The binder covers a mostly helical surface of a Rap1a immunity protein domain-containing protein from Hyphomicrobiales, where tyrosines, a phenylalanine and a methionine lie among polar and charged side chains. Every structure and outcome here comes from computer prediction, not from an experiment.

Target: MITAAAASMLAGQAEAANDFAAKTVMEKMQASERYPYIAGVVEGLTYSRFARDGKKTEGMGCIYGWFYDKPETLDLIYAAFGQYPQYTAGAIISALAKKKACGD

Starting binder: MKELIKQARQMLADTKAEKYKTIPEVMGAYANLQHQVAAHVAAGDPEDTEEEFAEIKALLKQVMKAMLKLIEKLGKME

Computed backbone of the complex, before any changes:
Amino acid sequence: MITAAAASMLAGQAEAANDFAAKTVMEKMQASERYPYIAGVVEGLTYSRFARDGKKTEGMGCIYGWFYDKPETLDLIYAAFGQYPQYTAGAIISALAKKKACGD
Amino acid sequence: MKELIKQARQMLADTKAEKYKTIPEVMGAYANLQHQVAAHVAAGDPEDTEEEFAEIKALLKQVMKAMLKLIEKLGKME
Repeated sequence: MITAAAASMLAGQAEAANDFAAKTVMEKMQASERYPYIAGVVEGLTYSRFARDGKKTEGMGCIYGWFYDKPETLDLIYAAFGQYPQYTAGAIISALAKKKACGD
Repeated sequence: MKELIKQARQMLADTKAEKYKTIPEVMGAYANLQHQVAAHVAAGDPEDTEEEFAEIKALLKQVMKAMLKLIEKLGKME
């Protein structure tokens, strides 16, 4: 781990140390905190899809199935966070739900 | 895993009986149940059996389907 002073300086250099960035989620959160954070993002995406679809549940259900019914999805999300550490967790998860399961 | 299966059966029954009165309420109950199952799986209980994993998985799919039907109904009342 970086020293406190060096960590502060490096954090200021890394994409403005966005507290919602995937890097921050992986580095600052314990595993027990990370899952409910990611699940909360997914819950927001499902409700937003429901509203966008005119209160229809097909797209919402697809996102739910992708996240909850496929055991590999959490690992896929973590790998994507490692690949795109400067992006927000919401952006990465939204893109994965679109690409892997449910379209736009 | 036996207690979580019991909870999933209870949520399925409650959802079909429309006991959750708002969309946030049923979504929150589902998310909480899923979180508890995920935490249990991550802890790695040696007493868990393949049959129990299959049962909780099937139950959670049934809960989701029932929840989506209820959400659609509740959304029409908003």

The binder meets this surface with helices 2 and 3. Swaps always refer to binder residues, and each round is compared with the current lead, initially the starting design.

## Round 1

A31, in helix 2, grazes target E43 and Y68; I71, in helix 3, rests on target F50, T57 and M60; terminal E78 pairs with target K55. Would A31G+I71V+E78H outcompete the current lead?

Prediction: No, plausibly it would lose. V71 no longer reaches T57, H78 loses the salt bridge, and G31 only grazes Y68. Any of these losses could contribute.

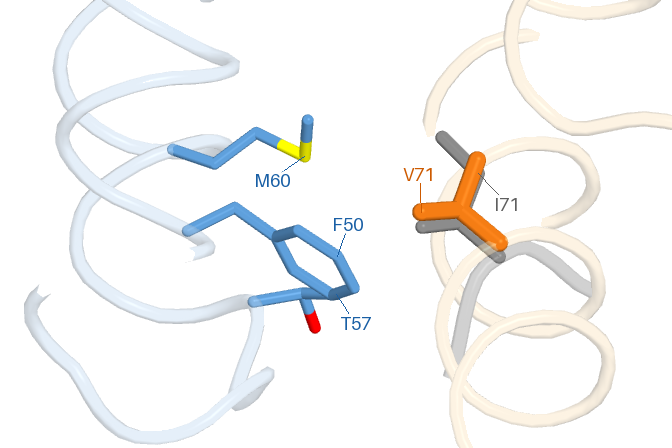
I71V beside target F50, T57 and M60, with the old side chain gray, the new one orange and the target blue. Each close-up shows one of several predicted models, with close polar atoms joined by dashes; the text goes by what most predictions agree on, which may be fewer bonds.

## Round 2

In helix 2, I23 lies against target Y47 and F50, and A38 against target Y35. Weaker or stronger: the binder with I23R+A38L+I71L?

Prediction: Much weaker. No reliable bound arrangement emerges. Charge on an aromatic patch or crowding beside Y35 may be responsible.

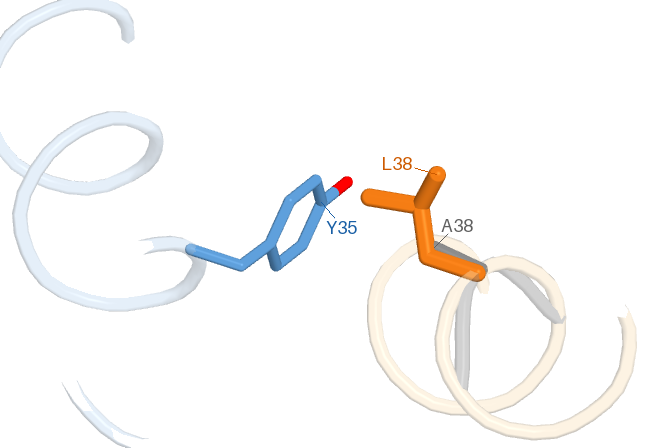
A38L beside target Y35, overlaid on the earlier design's pose.

## Round 3

G28, in helix 2, has no consistent target contact. Does G28S send binding up, down or leave it flat?

Prediction: Flat. Serine finds no partner either, and binder H35 loses contact with target P36 at no evident cost.

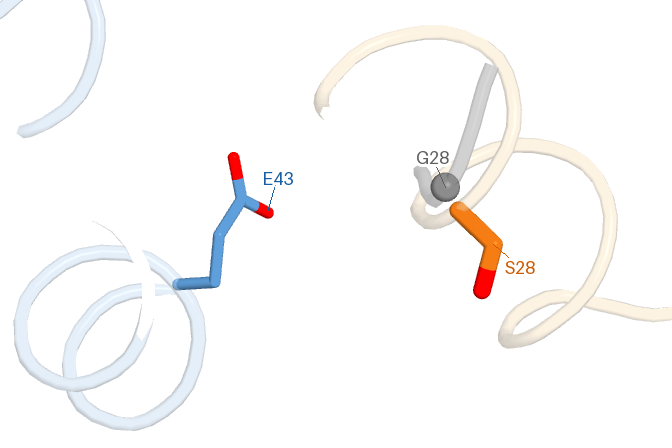
G28S near target E43.

## Round 4

Q34, in helix 2, leans on target Y68. Suppose Q34R were present. Would the binder become poorer?

Prediction: No, a better one. Arginine keeps that packing, hydrogen-bonds to the Y68 backbone and forms a salt bridge with target D69. Its reach and positive charge probably explain the gain. Q34R joins the current lead.

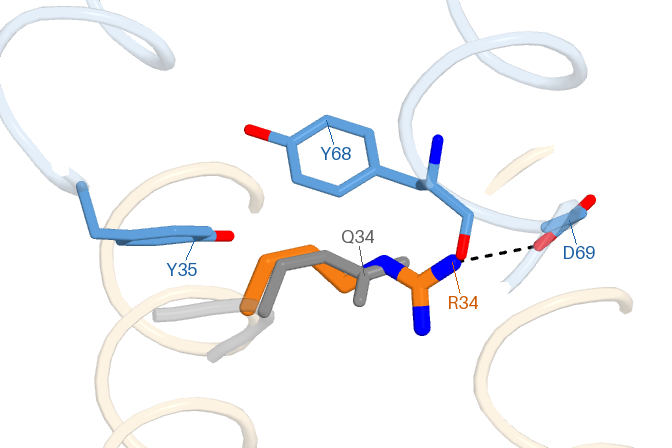
Q34R with target Y35, Y68 and D69.

## Round 5

M27, in helix 2, covers target Y47 and M60; R34 engages target Y68 and D69; A58, in helix 3, has no partner. Would M27Q+R34Q+A58S outcompete the current lead?

Prediction: Plausibly not; they look evenly matched. Q27 trades Y47 packing for hydrogen bonds to target T46 and Y64, perhaps offsetting the lost arginine bonds. S58 stays unengaged, and binder E72 leaves target T57. The lead stands.

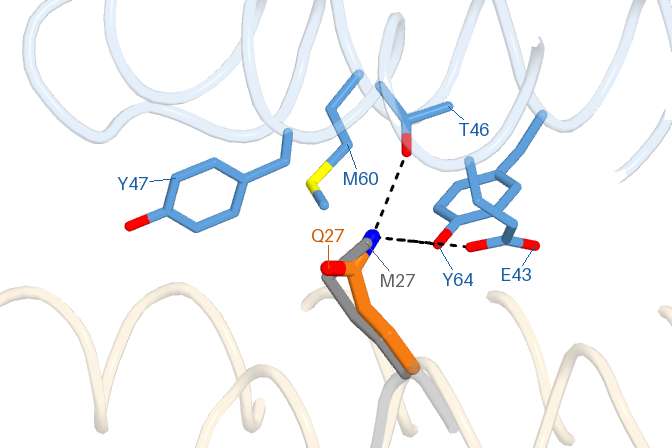
M27Q among target E43, T46, Y47, M60 and Y64.

## Round 6

L68, in helix 3, nestles among target T57, M60, G61 and Y64. Is the binder weaker or stronger with L68Y?

Prediction: Much weaker. The model cannot place the binder with confidence. This site probably suits a compact nonpolar side chain, and tyrosine is bulkier and carries a hydroxyl.

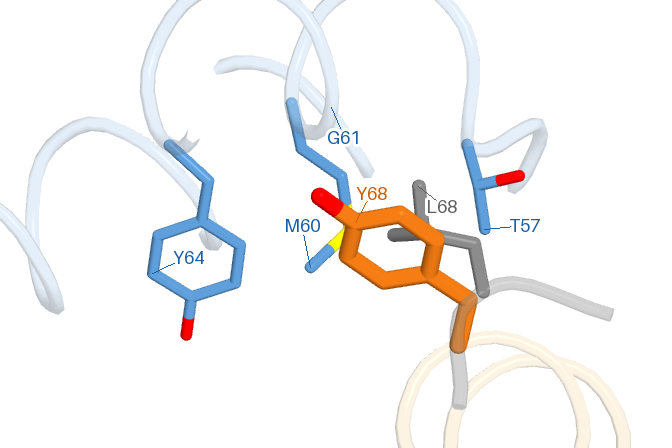
L68Y with target T57, M60, G61 and Y64.

## Round 7

A42, in helix 2, has no steady contact. In helix 3, K61 brushes target D69 and M64 lies on target Y64. Up, down or flat: how does A42M+K61R+M64R affect binding?

Prediction: Up. Both new arginines form salt bridges with D69, R64 retains the Y64 packing, and M42 reaches target Y35, though R34 loses its backbone hydrogen bond. Better charge pairing and added packing could both help. All three swaps are carried forward.

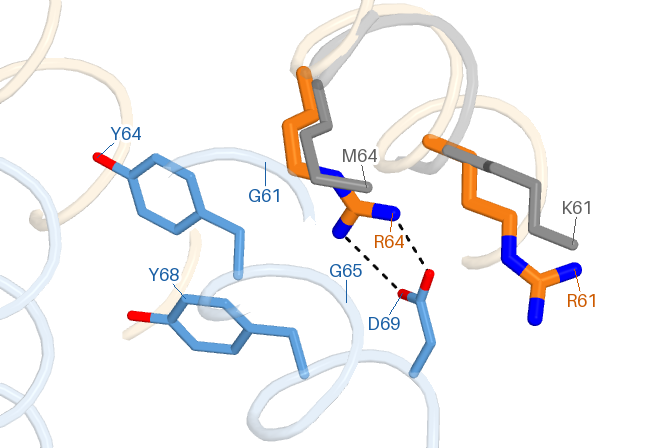
M64R and K61R with target G61, Y64, G65, Y68 and D69.

## Round 8

G28 and A43 in helix 2, and F53 in helix 3, lack steady target contacts. With G28R+A43S+F53R, would the binder become poorer?

Prediction: Yes, a poorer one. The replacements gain no contacts, while binder H35 loses target Y35 and binder E72 loses target T57. The cause may be indirect, such as altered packing between the binder's helices.

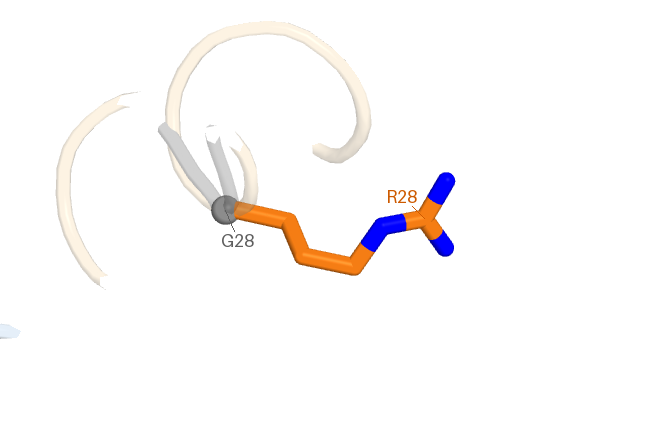
G28R, with no target residue close enough to draw.

## Round 9

Along helix 2, Y30 touches target Y64 and Y68, R34 touches Y68, and A38 touches target Y35. Would Y30N+R34S+A38L outcompete the current lead?

Prediction: No, plausibly it would lose badly. N30 only skims target E43 and Y64. S34 and L38 keep their partners, and binder R64 gains Y68, but binder H35 loses Y35. Removing the aromatic ring is a likely contributor, though untested alone.

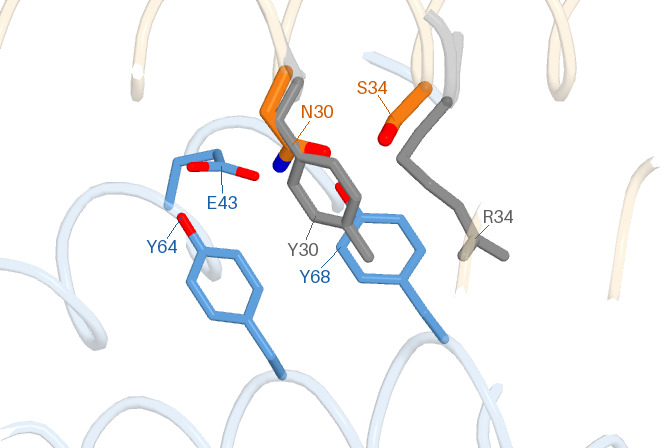
Y30N and R34S with target E43, Y64 and Y68.

## Round 10

M42 rests on target Y35, R61 pairs with target D69, and A54, in helix 3, has no partner. Weaker or stronger: the binder with M42E+A54E+R61K?

Prediction: Neither. Neither glutamate engages the target, and K61 only brushes D69. This suggests that M42 and R61 are dispensable while R64 remains, although the lead keeps both.

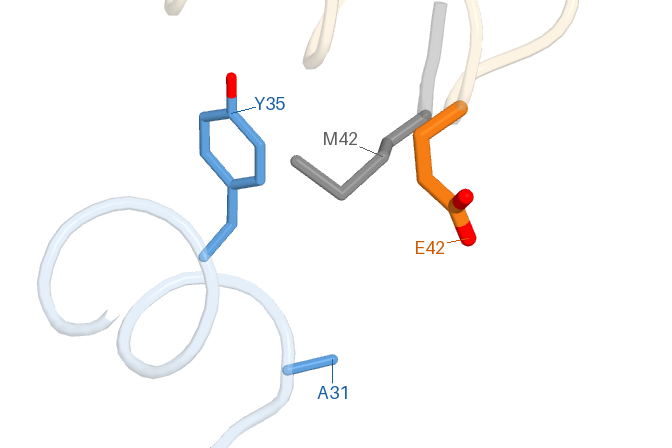
M42E near target A31 and Y35.

## Round 11

N32, in helix 2, makes no lasting target contact. Does N32E move binding up, down or leave it flat?

Prediction: Flat. Glutamate also stays clear of the target, which probably explains why the charge is tolerated.

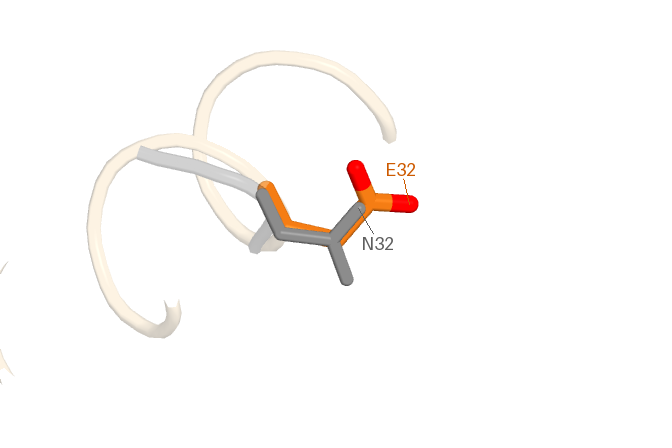
N32E, with no target residue near enough to show.

## Round 12

A38 and M42 both meet target Y35, while L68 sits against target T57, M60 and Y64. Suppose A38P+M42F+L68N were present. Would the binder become poorer?

Prediction: Yes, far poorer, with no dependable model of the complex. Proline may distort helix 2, and asparagine may pack poorly in leucine's place.

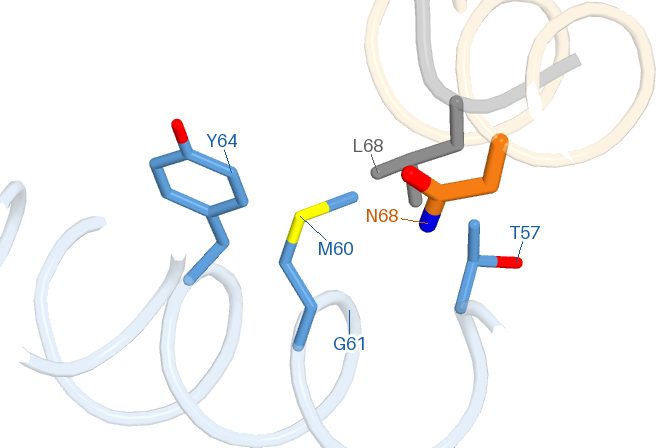
L68N with target T57, M60, G61 and Y64.

## Round 13

Binder A31 now rests on target E43, R61 pairs with target D69, and E72, in helix 3, hydrogen-bonds to the side chain and backbone of target T57. Would A31F+R61M+E72R outcompete the current lead?

Prediction: No, plausibly it would lose. F31 adds contacts with target A39 and G40, but M61 cannot form the salt bridge and R72 loses the backbone bond. Binder H35 and M42 leave target Y35, with M42 meeting target A31 instead. The bulky ring may displace helix 2.

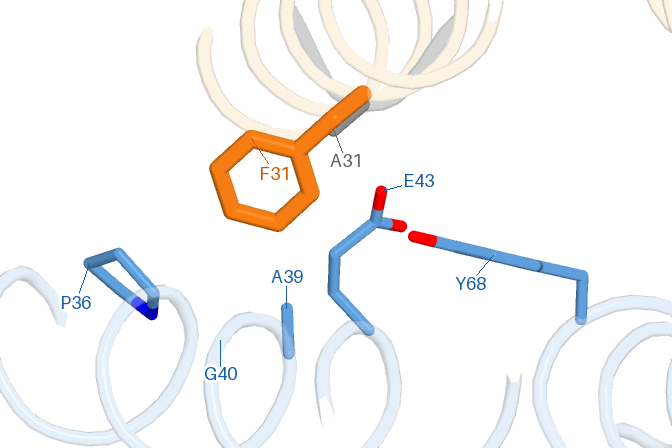
A31F among target P36, A39, G40, E43 and Y68.

## Round 14

R34 lies on target Y68, A38 lies on target Y35, and E78 now only grazes target K55. Is the binder weaker or stronger with R34L+A38G+E78L?

Prediction: Much weaker. L34 keeps Y68, but G38 hardly reaches Y35 and L78 has no partner. Binder Y30 and H35 lose Y68 and Y35 respectively, while M42 gains target S32. Glycine may loosen helix 2 and its fit against the tyrosines.

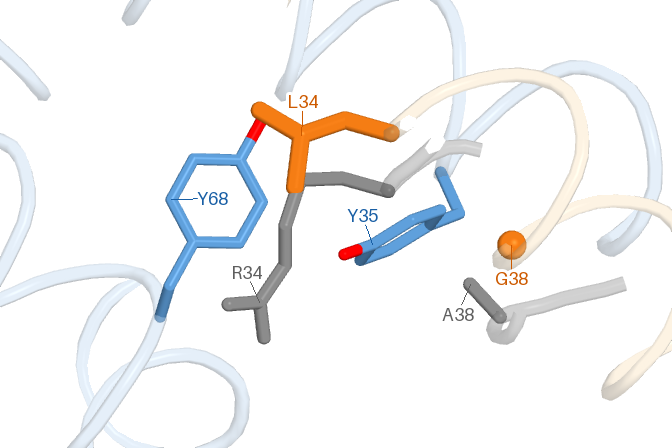
R34L and A38G with target Y35 and Y68.

## Round 15

R64 lies along target Y64 and pairs with target D69. Up, down or flat: how does R64A affect binding?

Prediction: Down. Alanine loses both contacts. This lone swap shows that R64 contributes in the model, probably through both packing and charge.

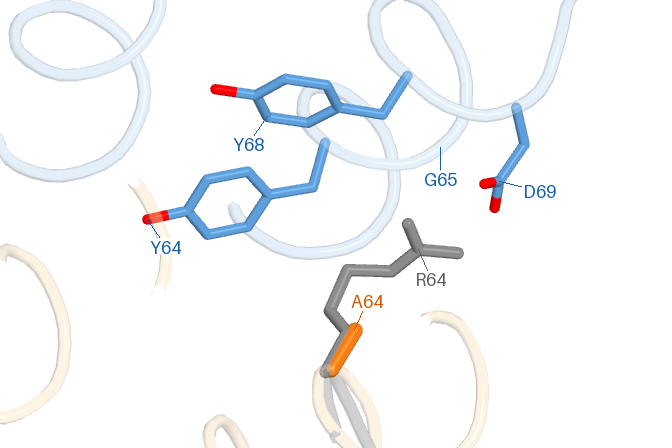
R64A with target Y64, G65, Y68 and D69.

## Round 16

A38 touches target Y35, while L68 and I71 together cover target F50, T57, M60 and Y64. With A38K+L68E+I71K, would the binder become poorer?

Prediction: Yes, far poorer. The model finds no convincing placement, probably because three charges replace nonpolar contacts and would be costly to bury.

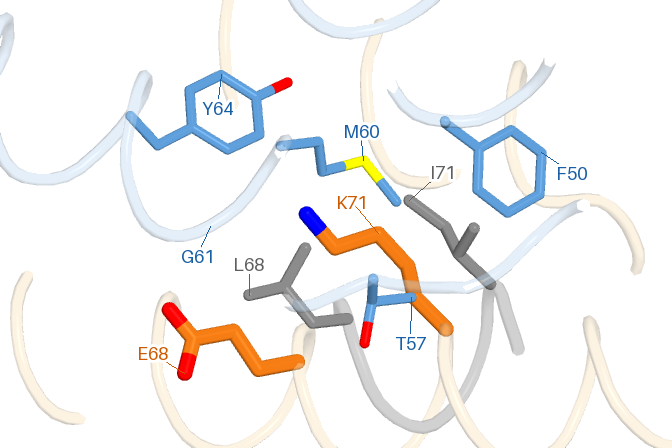
L68E and I71K with target F50, T57, M60, G61 and Y64.

## What the predictions favor

The best design is the round 7 lead, carrying Q34R+A42M+K61R+M64R. It has a confidently modelled interface and is predicted to bind far better than the start.

Final binder: MKELIKQARQMLADTKAEKYKTIPEVMGAYANLRHQVAAHVMAGDPEDTEEEFAEIKALLRQVRKAMLKLIEKLGKME

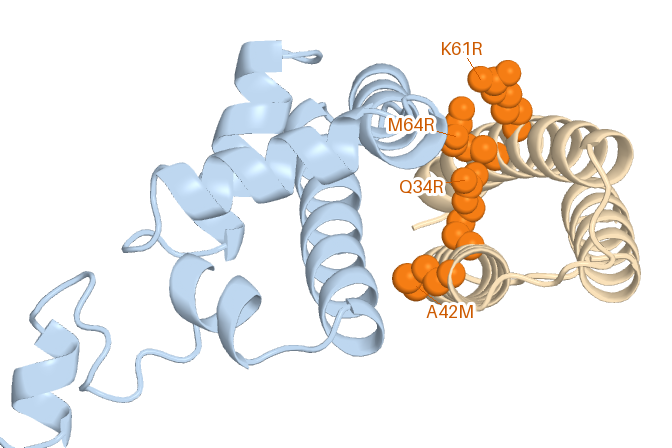
The final complex, with the target pale blue, the binder pale orange and side chains changed from the start as orange spheres.

The predictions favor nonpolar packing over target Y47, F50, M60 and Y64, supplied by binder I23, M27, M67, L68 and I71. Leucine at 68 has the most direct support, while position 27 may accept a hydrogen-bonding glutamine. Binder E72 adds hydrogen bonds to target T57.

Near target Y68 and D69, they favor long, positive side chains. Arginine at 34 helps as a single swap, though the final model retains only its packing. Arginine at 64 outperforms alanine, whereas R61 and M42 appear more optional. Aromatic Y30 and small A38 seem worth keeping against the target's tyrosines: every variant changing either fares far worse, although always with other swaps present.

The predictions argue against bulk or polarity at binder position 68, charge on the nonpolar patch, and proline or glycine at 38. Positions outside the interface also deserve care, since changing several together can weaken predicted binding.